The target was an N-acetyltransferase domain-containing protein from Pseudomonadota: MILIRAAESKDIPSLKKLFLQLGYQTDTESLEQRICETQSTLCTLVAELDKEVCGVVVMNFITPVHENSLWALISALVIDESSRGAGIGQQLLIASERMALDKKCSQIELSSSERRTRAHKFYEDNGYKEVRKRFVKLLANLPLVY

The starting design was a 65-residue minibinder: NDLSEFFSEEEREEIYRDLKEAAKKGQRLRVFSKRFKGKRYAFHFLLKEENGKPRWVLYIQKLKN

The site combined the target's first strand with a neighbouring helix. The binder's first strand paired with that target strand through backbone hydrogen bonds, Val31 to Ile4 and Ser33 to Ile2. Its second and third strands lay over the helix, which presented Gln91, Ile94, Arg98, Met99 and Asp102. All structures and effects described here were predicted by computation and judged at the interface, not measured. Each design was made from, and compared with, the best one so far, called the template.

The first design combined Q27R and R30V. Gln27, in a binder loop, had touched the target's Ala6 and hydrogen-bonded to Glu8, while Arg30, in the first strand, had lain against the target's Leu3 and Arg5. Computed binding went up, and this became the template. Arg27 kept only the Ala6 contact, Val30 grazed Leu3 and Ile4, and the binder's Glu14 gained a salt bridge to the target's Lys51. Removing a positive charge beside Arg5 may have relieved repulsion, though the changes were not tested separately.

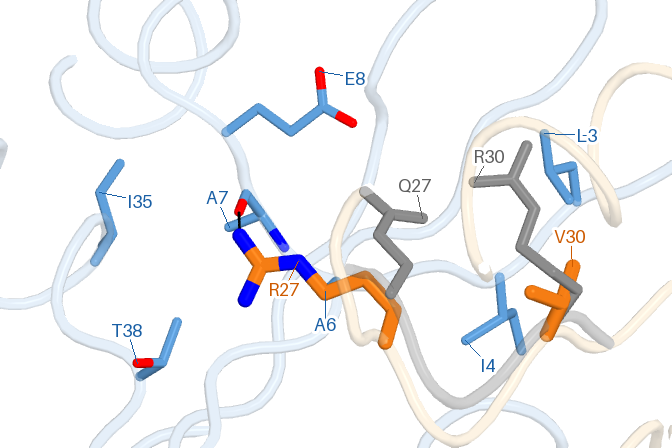
Q27R and R30V near the target's Leu3, Ile4, Ala6 and Glu8, with old side chains gray, new ones orange and target residues blue. Each close-up shows one of several predicted models, with close polar atoms joined by dashes; some don't hold up in repeat predictions, and the text doesn't count them.

R40F and H44N both altered the binder's second strand, where Arg40 had brushed the target's Ala86 and Gln91, and His44 had rested on Ile94 and Arg98. The design was a poorer predicted binder. Phe40 remained peripheral, and Asn44 touched Arg98 but no longer Ile94. Losing that nonpolar contact may have outweighed gains elsewhere, but either change could have been responsible.

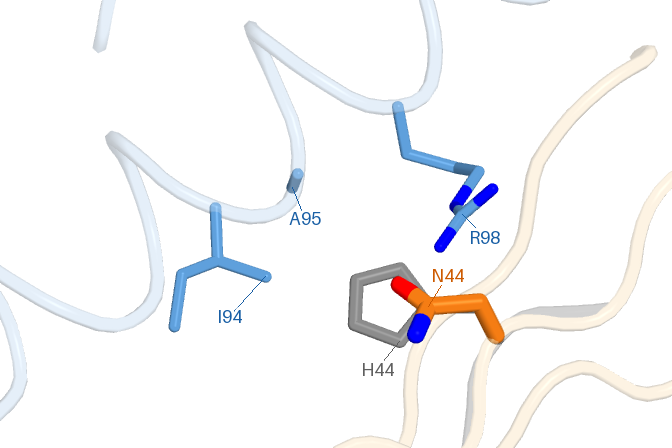
H44N beside the target's Ile94, Ala95 and Arg98.

L63Y replaced a leucine in the binder's terminal loop that touched the target's Gln91. Computed binding rose, and the tyrosine was carried forward. It spread across Gln90, Gln91 and Ile94, probably covering helix surface that the binder had so far left open.

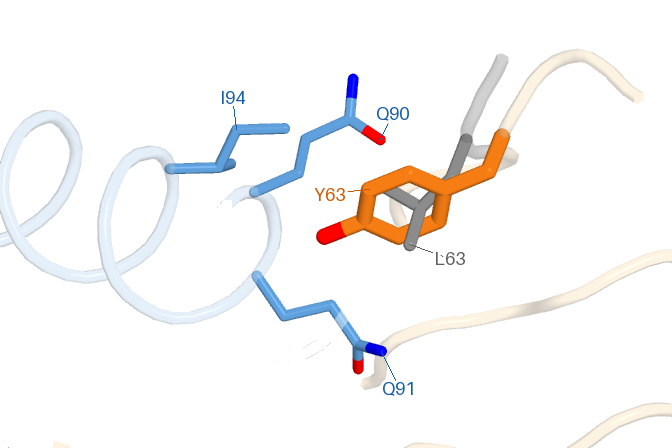
L63Y with the target's Gln90, Gln91 and Ile94.

Next came A42M, at a second-strand alanine with no consistent target contact. This was a better predicted binder and became the template. Met42 reached the target's Gln91 and Ile94, suggesting that its flexible, nonpolar chain filled space alanine could not. Its binder neighbours adjusted: Arg40 settled against Gln91, while Tyr63 left that residue and His44 left Ala95.

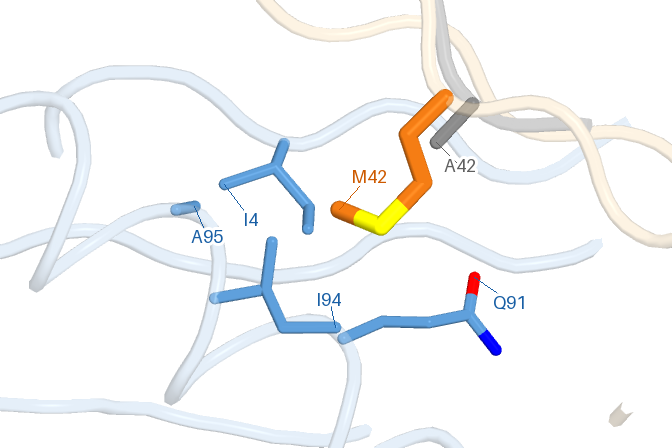
A42M among the target's Ile4, Gln91, Ile94 and Ala95.

In the binder's helix, K25R exchanged a lysine that formed a salt bridge with the target's Glu8. Computed binding held steady, and the template kept lysine. Arg25 preserved the bridge and also leaned against Glu8, while the binder's Arg28 lost touch with the target's Met99. Either positive side chain apparently served here.

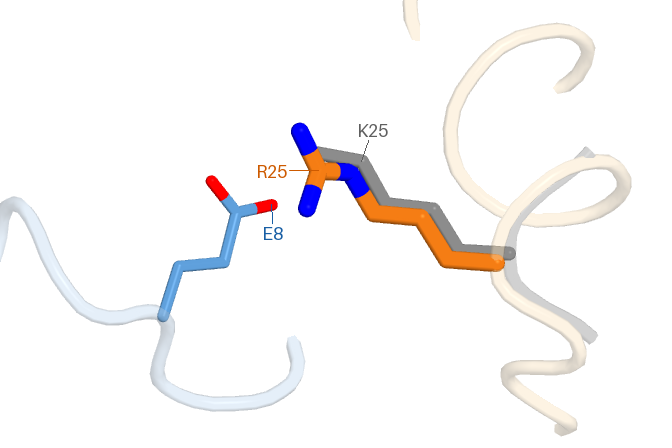
K25R next to the target's Glu8.

H44Y placed a larger ring where the binder's histidine met the target's Ile94 and Arg98. Computed binding fell sharply. Tyr44 touched the same residues, but the binder's Arg28 came away from Met99 and its Tyr59 from Arg98. The extra bulk may have disturbed the fit of the surrounding sheet against the target helix.

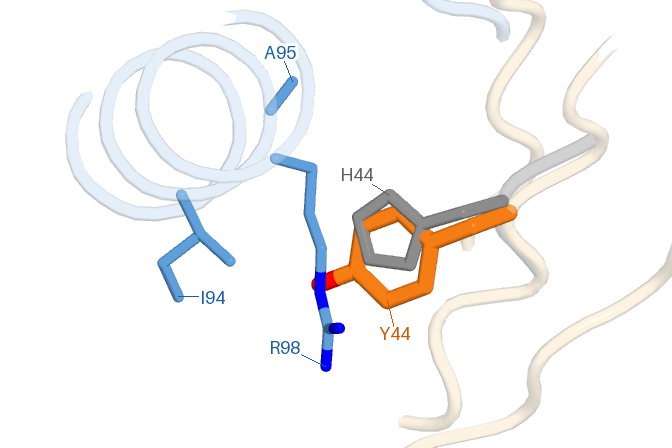
H44Y with the target's Ile94, Ala95 and Arg98.

R28Q and K48E changed the binder residues that formed salt bridges with the target's Asp102. Arg28, in a loop, also touched Met99 and sat near the like-charged Lys103; Lys48 belonged to the second strand. The result was a much poorer predicted binder. Gln28 hydrogen-bonded to Lys103, but the bridges were gone and Glu48 put a negative charge beside Asp102. Attraction there had probably turned into repulsion, although the share of each change was unknown.

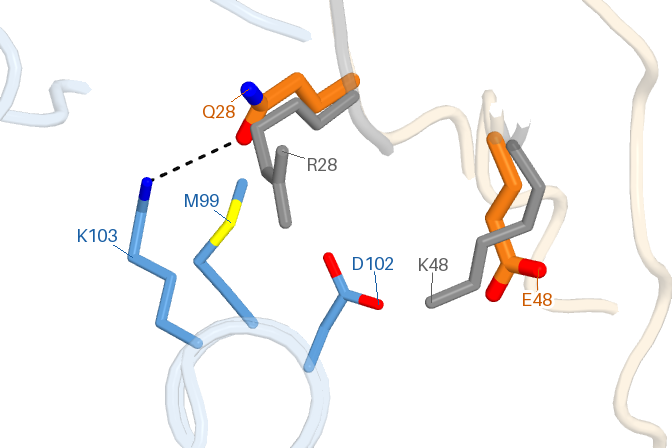
R28Q and K48E around the target's Met99, Asp102 and Lys103.

In the binder's first strand, F32H altered a phenylalanine lying across the target's Met1 and Leu3. Computed binding went down. His32 retained these partners, and contacts shifted elsewhere, with the binder's Arg28 again leaving Met99. A smaller, more polar ring was probably a weaker match for these hydrophobic side chains.

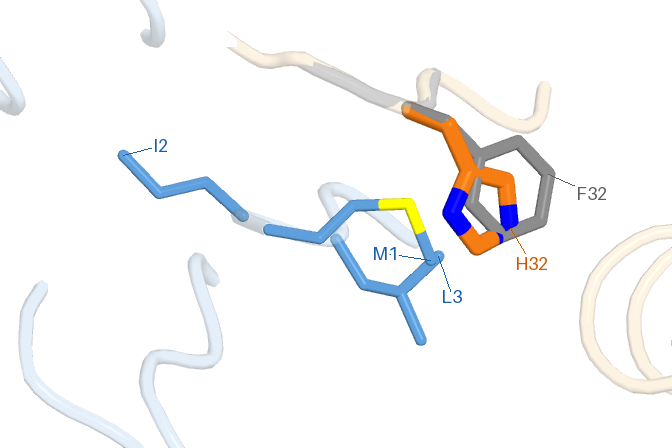
F32H against the target's Met1, Ile2 and Leu3.

R28F changed only the binder arginine that touched the target's Met99 and paired with Asp102, close to Lys103. Computed binding dropped steeply. Phe28 still met Met99 but could not form the salt bridge, and the binder's Leu29 lost contact with the target's Ala95. The bridge seemed to be worth more than any relief from repulsion by Lys103.

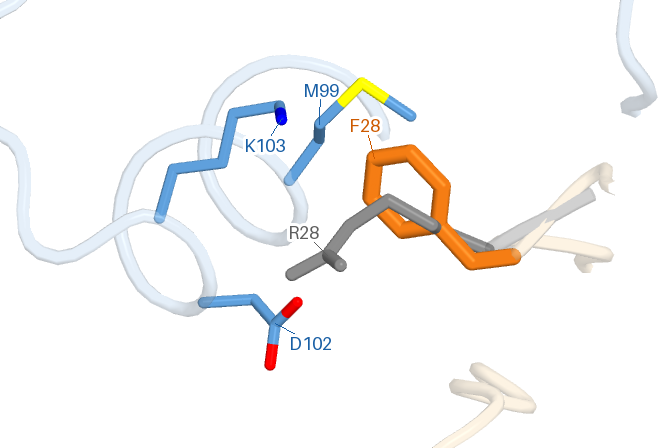
R28F near the target's Met99, Asp102 and Lys103.

With L46D, an acid replaced the second-strand leucine that rested against the target's Arg98 and Asp102. This design was a far poorer predicted binder. Asp46 did form a salt bridge with Arg98, but the leucine's packing disappeared, as did the contacts of the binder's Arg28 with Met99 and His44 with Ile94. Long charged side chains such as arginine also offer nonpolar surface, which leucine probably suited better than a short acid placed near Asp102.

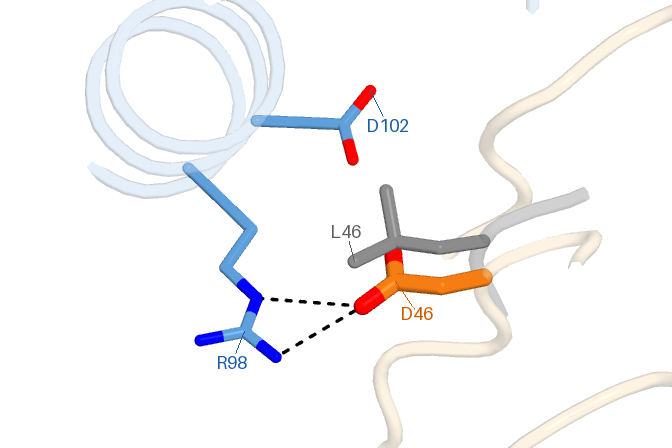
L46D beside the target's Arg98 and Asp102.

E14D and Y63S shortened two binder side chains: the helical Glu14, bridged to the target's Lys51, and Tyr63, which now touched Gln90 and Ile94. Computed binding was essentially unchanged, and neither change was kept. Asp14 found no regular partner, and Ser63 only skimmed the helix. Unless their effects cancelled, neither the Lys51 bridge nor the tyrosine ring contributed much in this template.

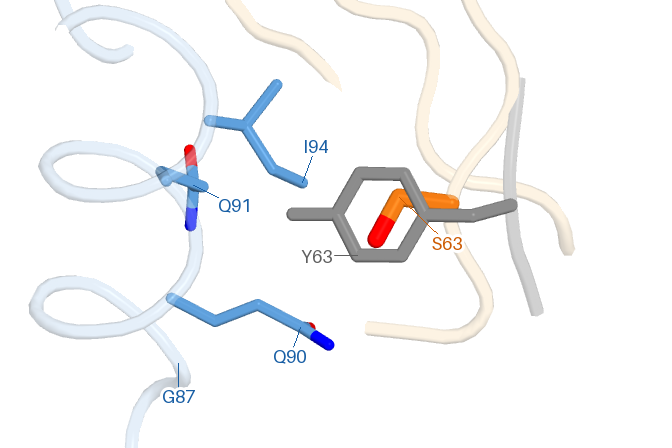
Y63S with the target's Gly87, Gln90, Gln91 and Ile94.

M42I and K48G were made together in the second strand, where Met42 contacted the target's Gln91 and Ile94, and Lys48 paired with Asp102. Computed binding went down heavily, and the binder could not be placed reliably on the target. Branched isoleucine may have lacked methionine's reach, while glycine removed a charge and could have loosened the strand. With no dependable structure, both explanations remained tentative.

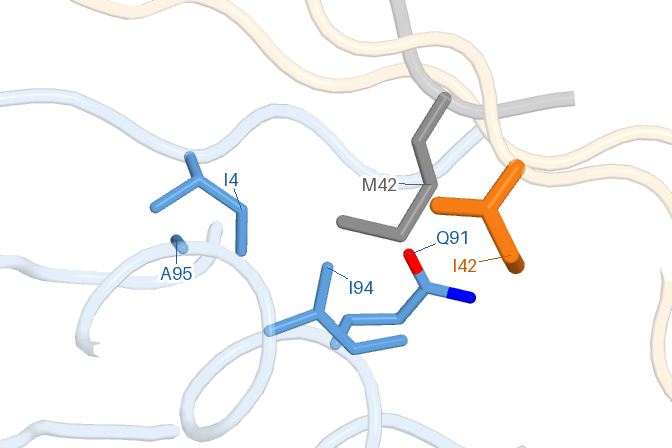
M42I among the target's Ile4, Gln91, Ile94 and Ala95.

F32E put a carboxylate in place of the binder's ring over the target's Met1 and Leu3. The design was a much poorer predicted binder, and its position on the target was too uncertain to assign contacts. Together with the milder loss for histidine, this suggested that the patch favored a hydrophobic partner and tolerated negative charge especially badly.

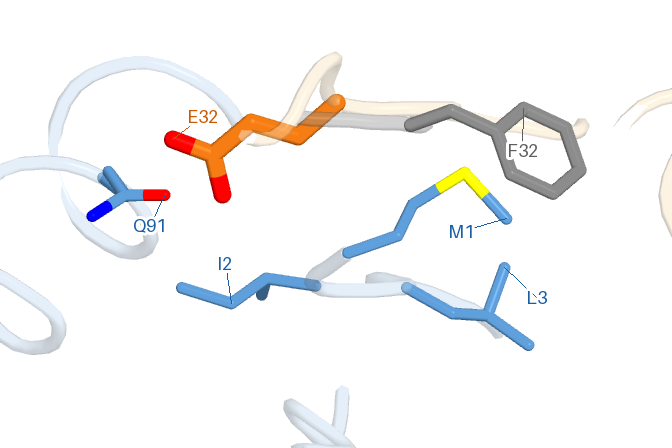
F32E, laid onto the template's pose, near the target's Met1, Ile2, Leu3 and Gln91.

Y63L returned the binder's tyrosine, which lay against the target's Gln90 and Ile94, to the starting leucine. Computed binding went up, making this the new template. Leu63 touched Ile94 alone, so the contacts did not readily explain the gain. Tyrosine had been favored when residue 42 was alanine; once Met42 covered the same stretch of helix, a compact nonpolar neighbour may have fitted better.

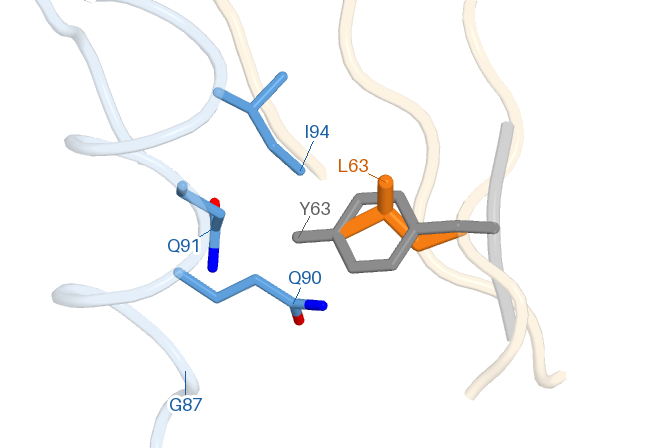
Y63L with the target's Gly87, Gln90, Gln91 and Ile94.

R40Q removed the charge from the second-strand arginine that touched the target's Gln91. Computed binding stayed about level, and the arginine was retained. Gln40 made the same contact, which implied that this edge of the interface did not depend on a positive charge.

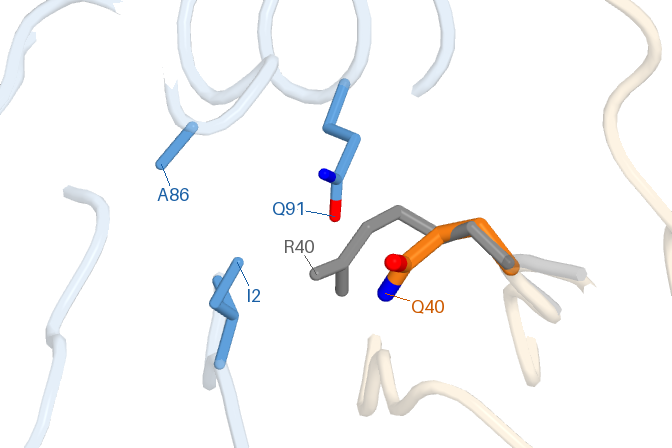
R40Q near the target's Ile2, Ala86 and Gln91.

R27Q was paired with Y59R. The binder's Arg27 had touched the target's Ala6, and Tyr59, in the third strand, had lain against Arg98. The design was neither a better nor a poorer predicted binder, and the template stood. Gln27 regained its hydrogen bond to Glu8, whereas Arg59 brought a like charge close to Arg98. Added contacts, including that of the binder's Leu29 with Arg98, may have helped offset the repulsion.

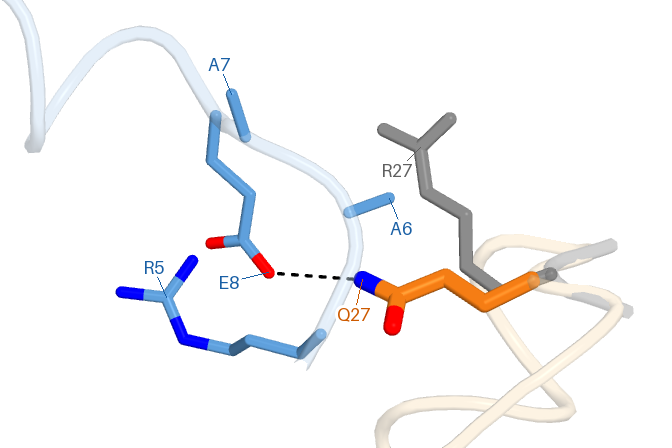
R27Q alongside the target's Arg5, Ala6, Ala7 and Glu8.

R28E and Y59I changed the binder arginine bridged to the target's Asp102, near Lys103, and the tyrosine resting on Arg98. Computed binding fell a long way, and no trustworthy arrangement of the complex emerged. Reversing the charge beside Asp102 was a likely cause, in keeping with the other replacements of Arg28, though Ile59 may have contributed.

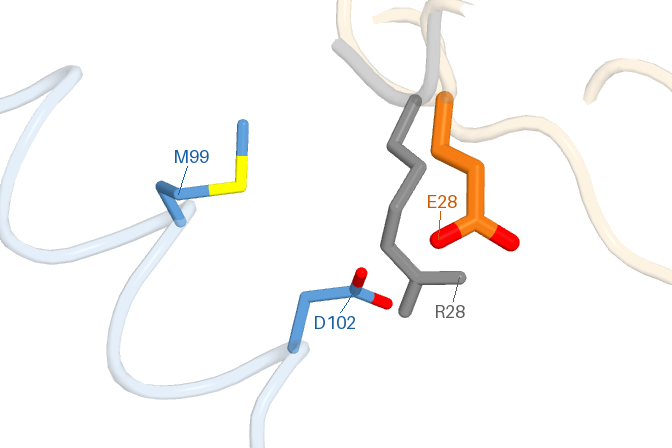
R28E, laid onto the template's pose, near the target's Met99 and Asp102.

The best design overall was the template produced by Y63L. It differed from the start by Q27R, R30V and A42M, and was a far better predicted binder, with a confidently modelled interface: NDLSEFFSEEEREEIYRDLKEAAKKGRRLVVFSKRFKGKRYMFHFLLKEENGKPRWVLYIQKLKN

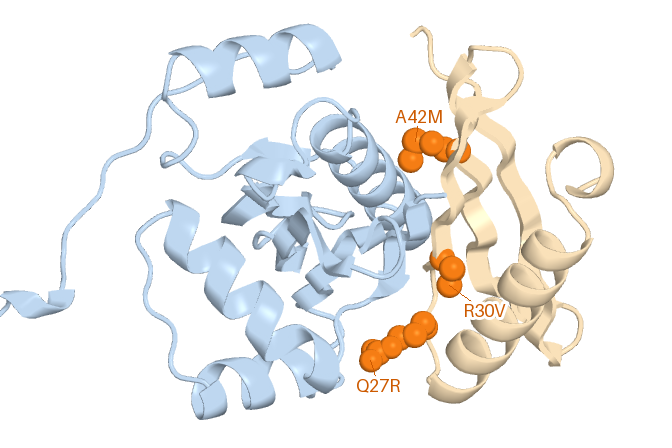
The whole final complex, with the target pale blue, the binder pale orange and side chains that differ from the start as orange spheres.

For this target, the predictions favored a binder that paired Val31 and Ser33 with the target's first strand and covered the adjacent helix. Along the strand, they favored hydrophobic Phe32 over the target's Met1 and Leu3, and possibly an uncharged residue 30 near Arg5. Along the helix, they favored flexible Met42 against Gln91 and Ile94, a histidine-sized residue 44, and nonpolar Leu46 against Arg98. The target's Asp102 was best met by positive charges from Arg28 and Lys48, with the clearer evidence for Arg28.

The edges allowed more freedom: lysine or arginine at binder position 25, and arginine or glutamine at 40. The preference at 63 appeared to depend on its neighbour, with leucine favored once Met42 was present. The predictions argued against polar replacements for Phe32, tyrosine at 44, loss of Arg28, and acids near the target's Asp102, even one that gained a salt bridge of its own.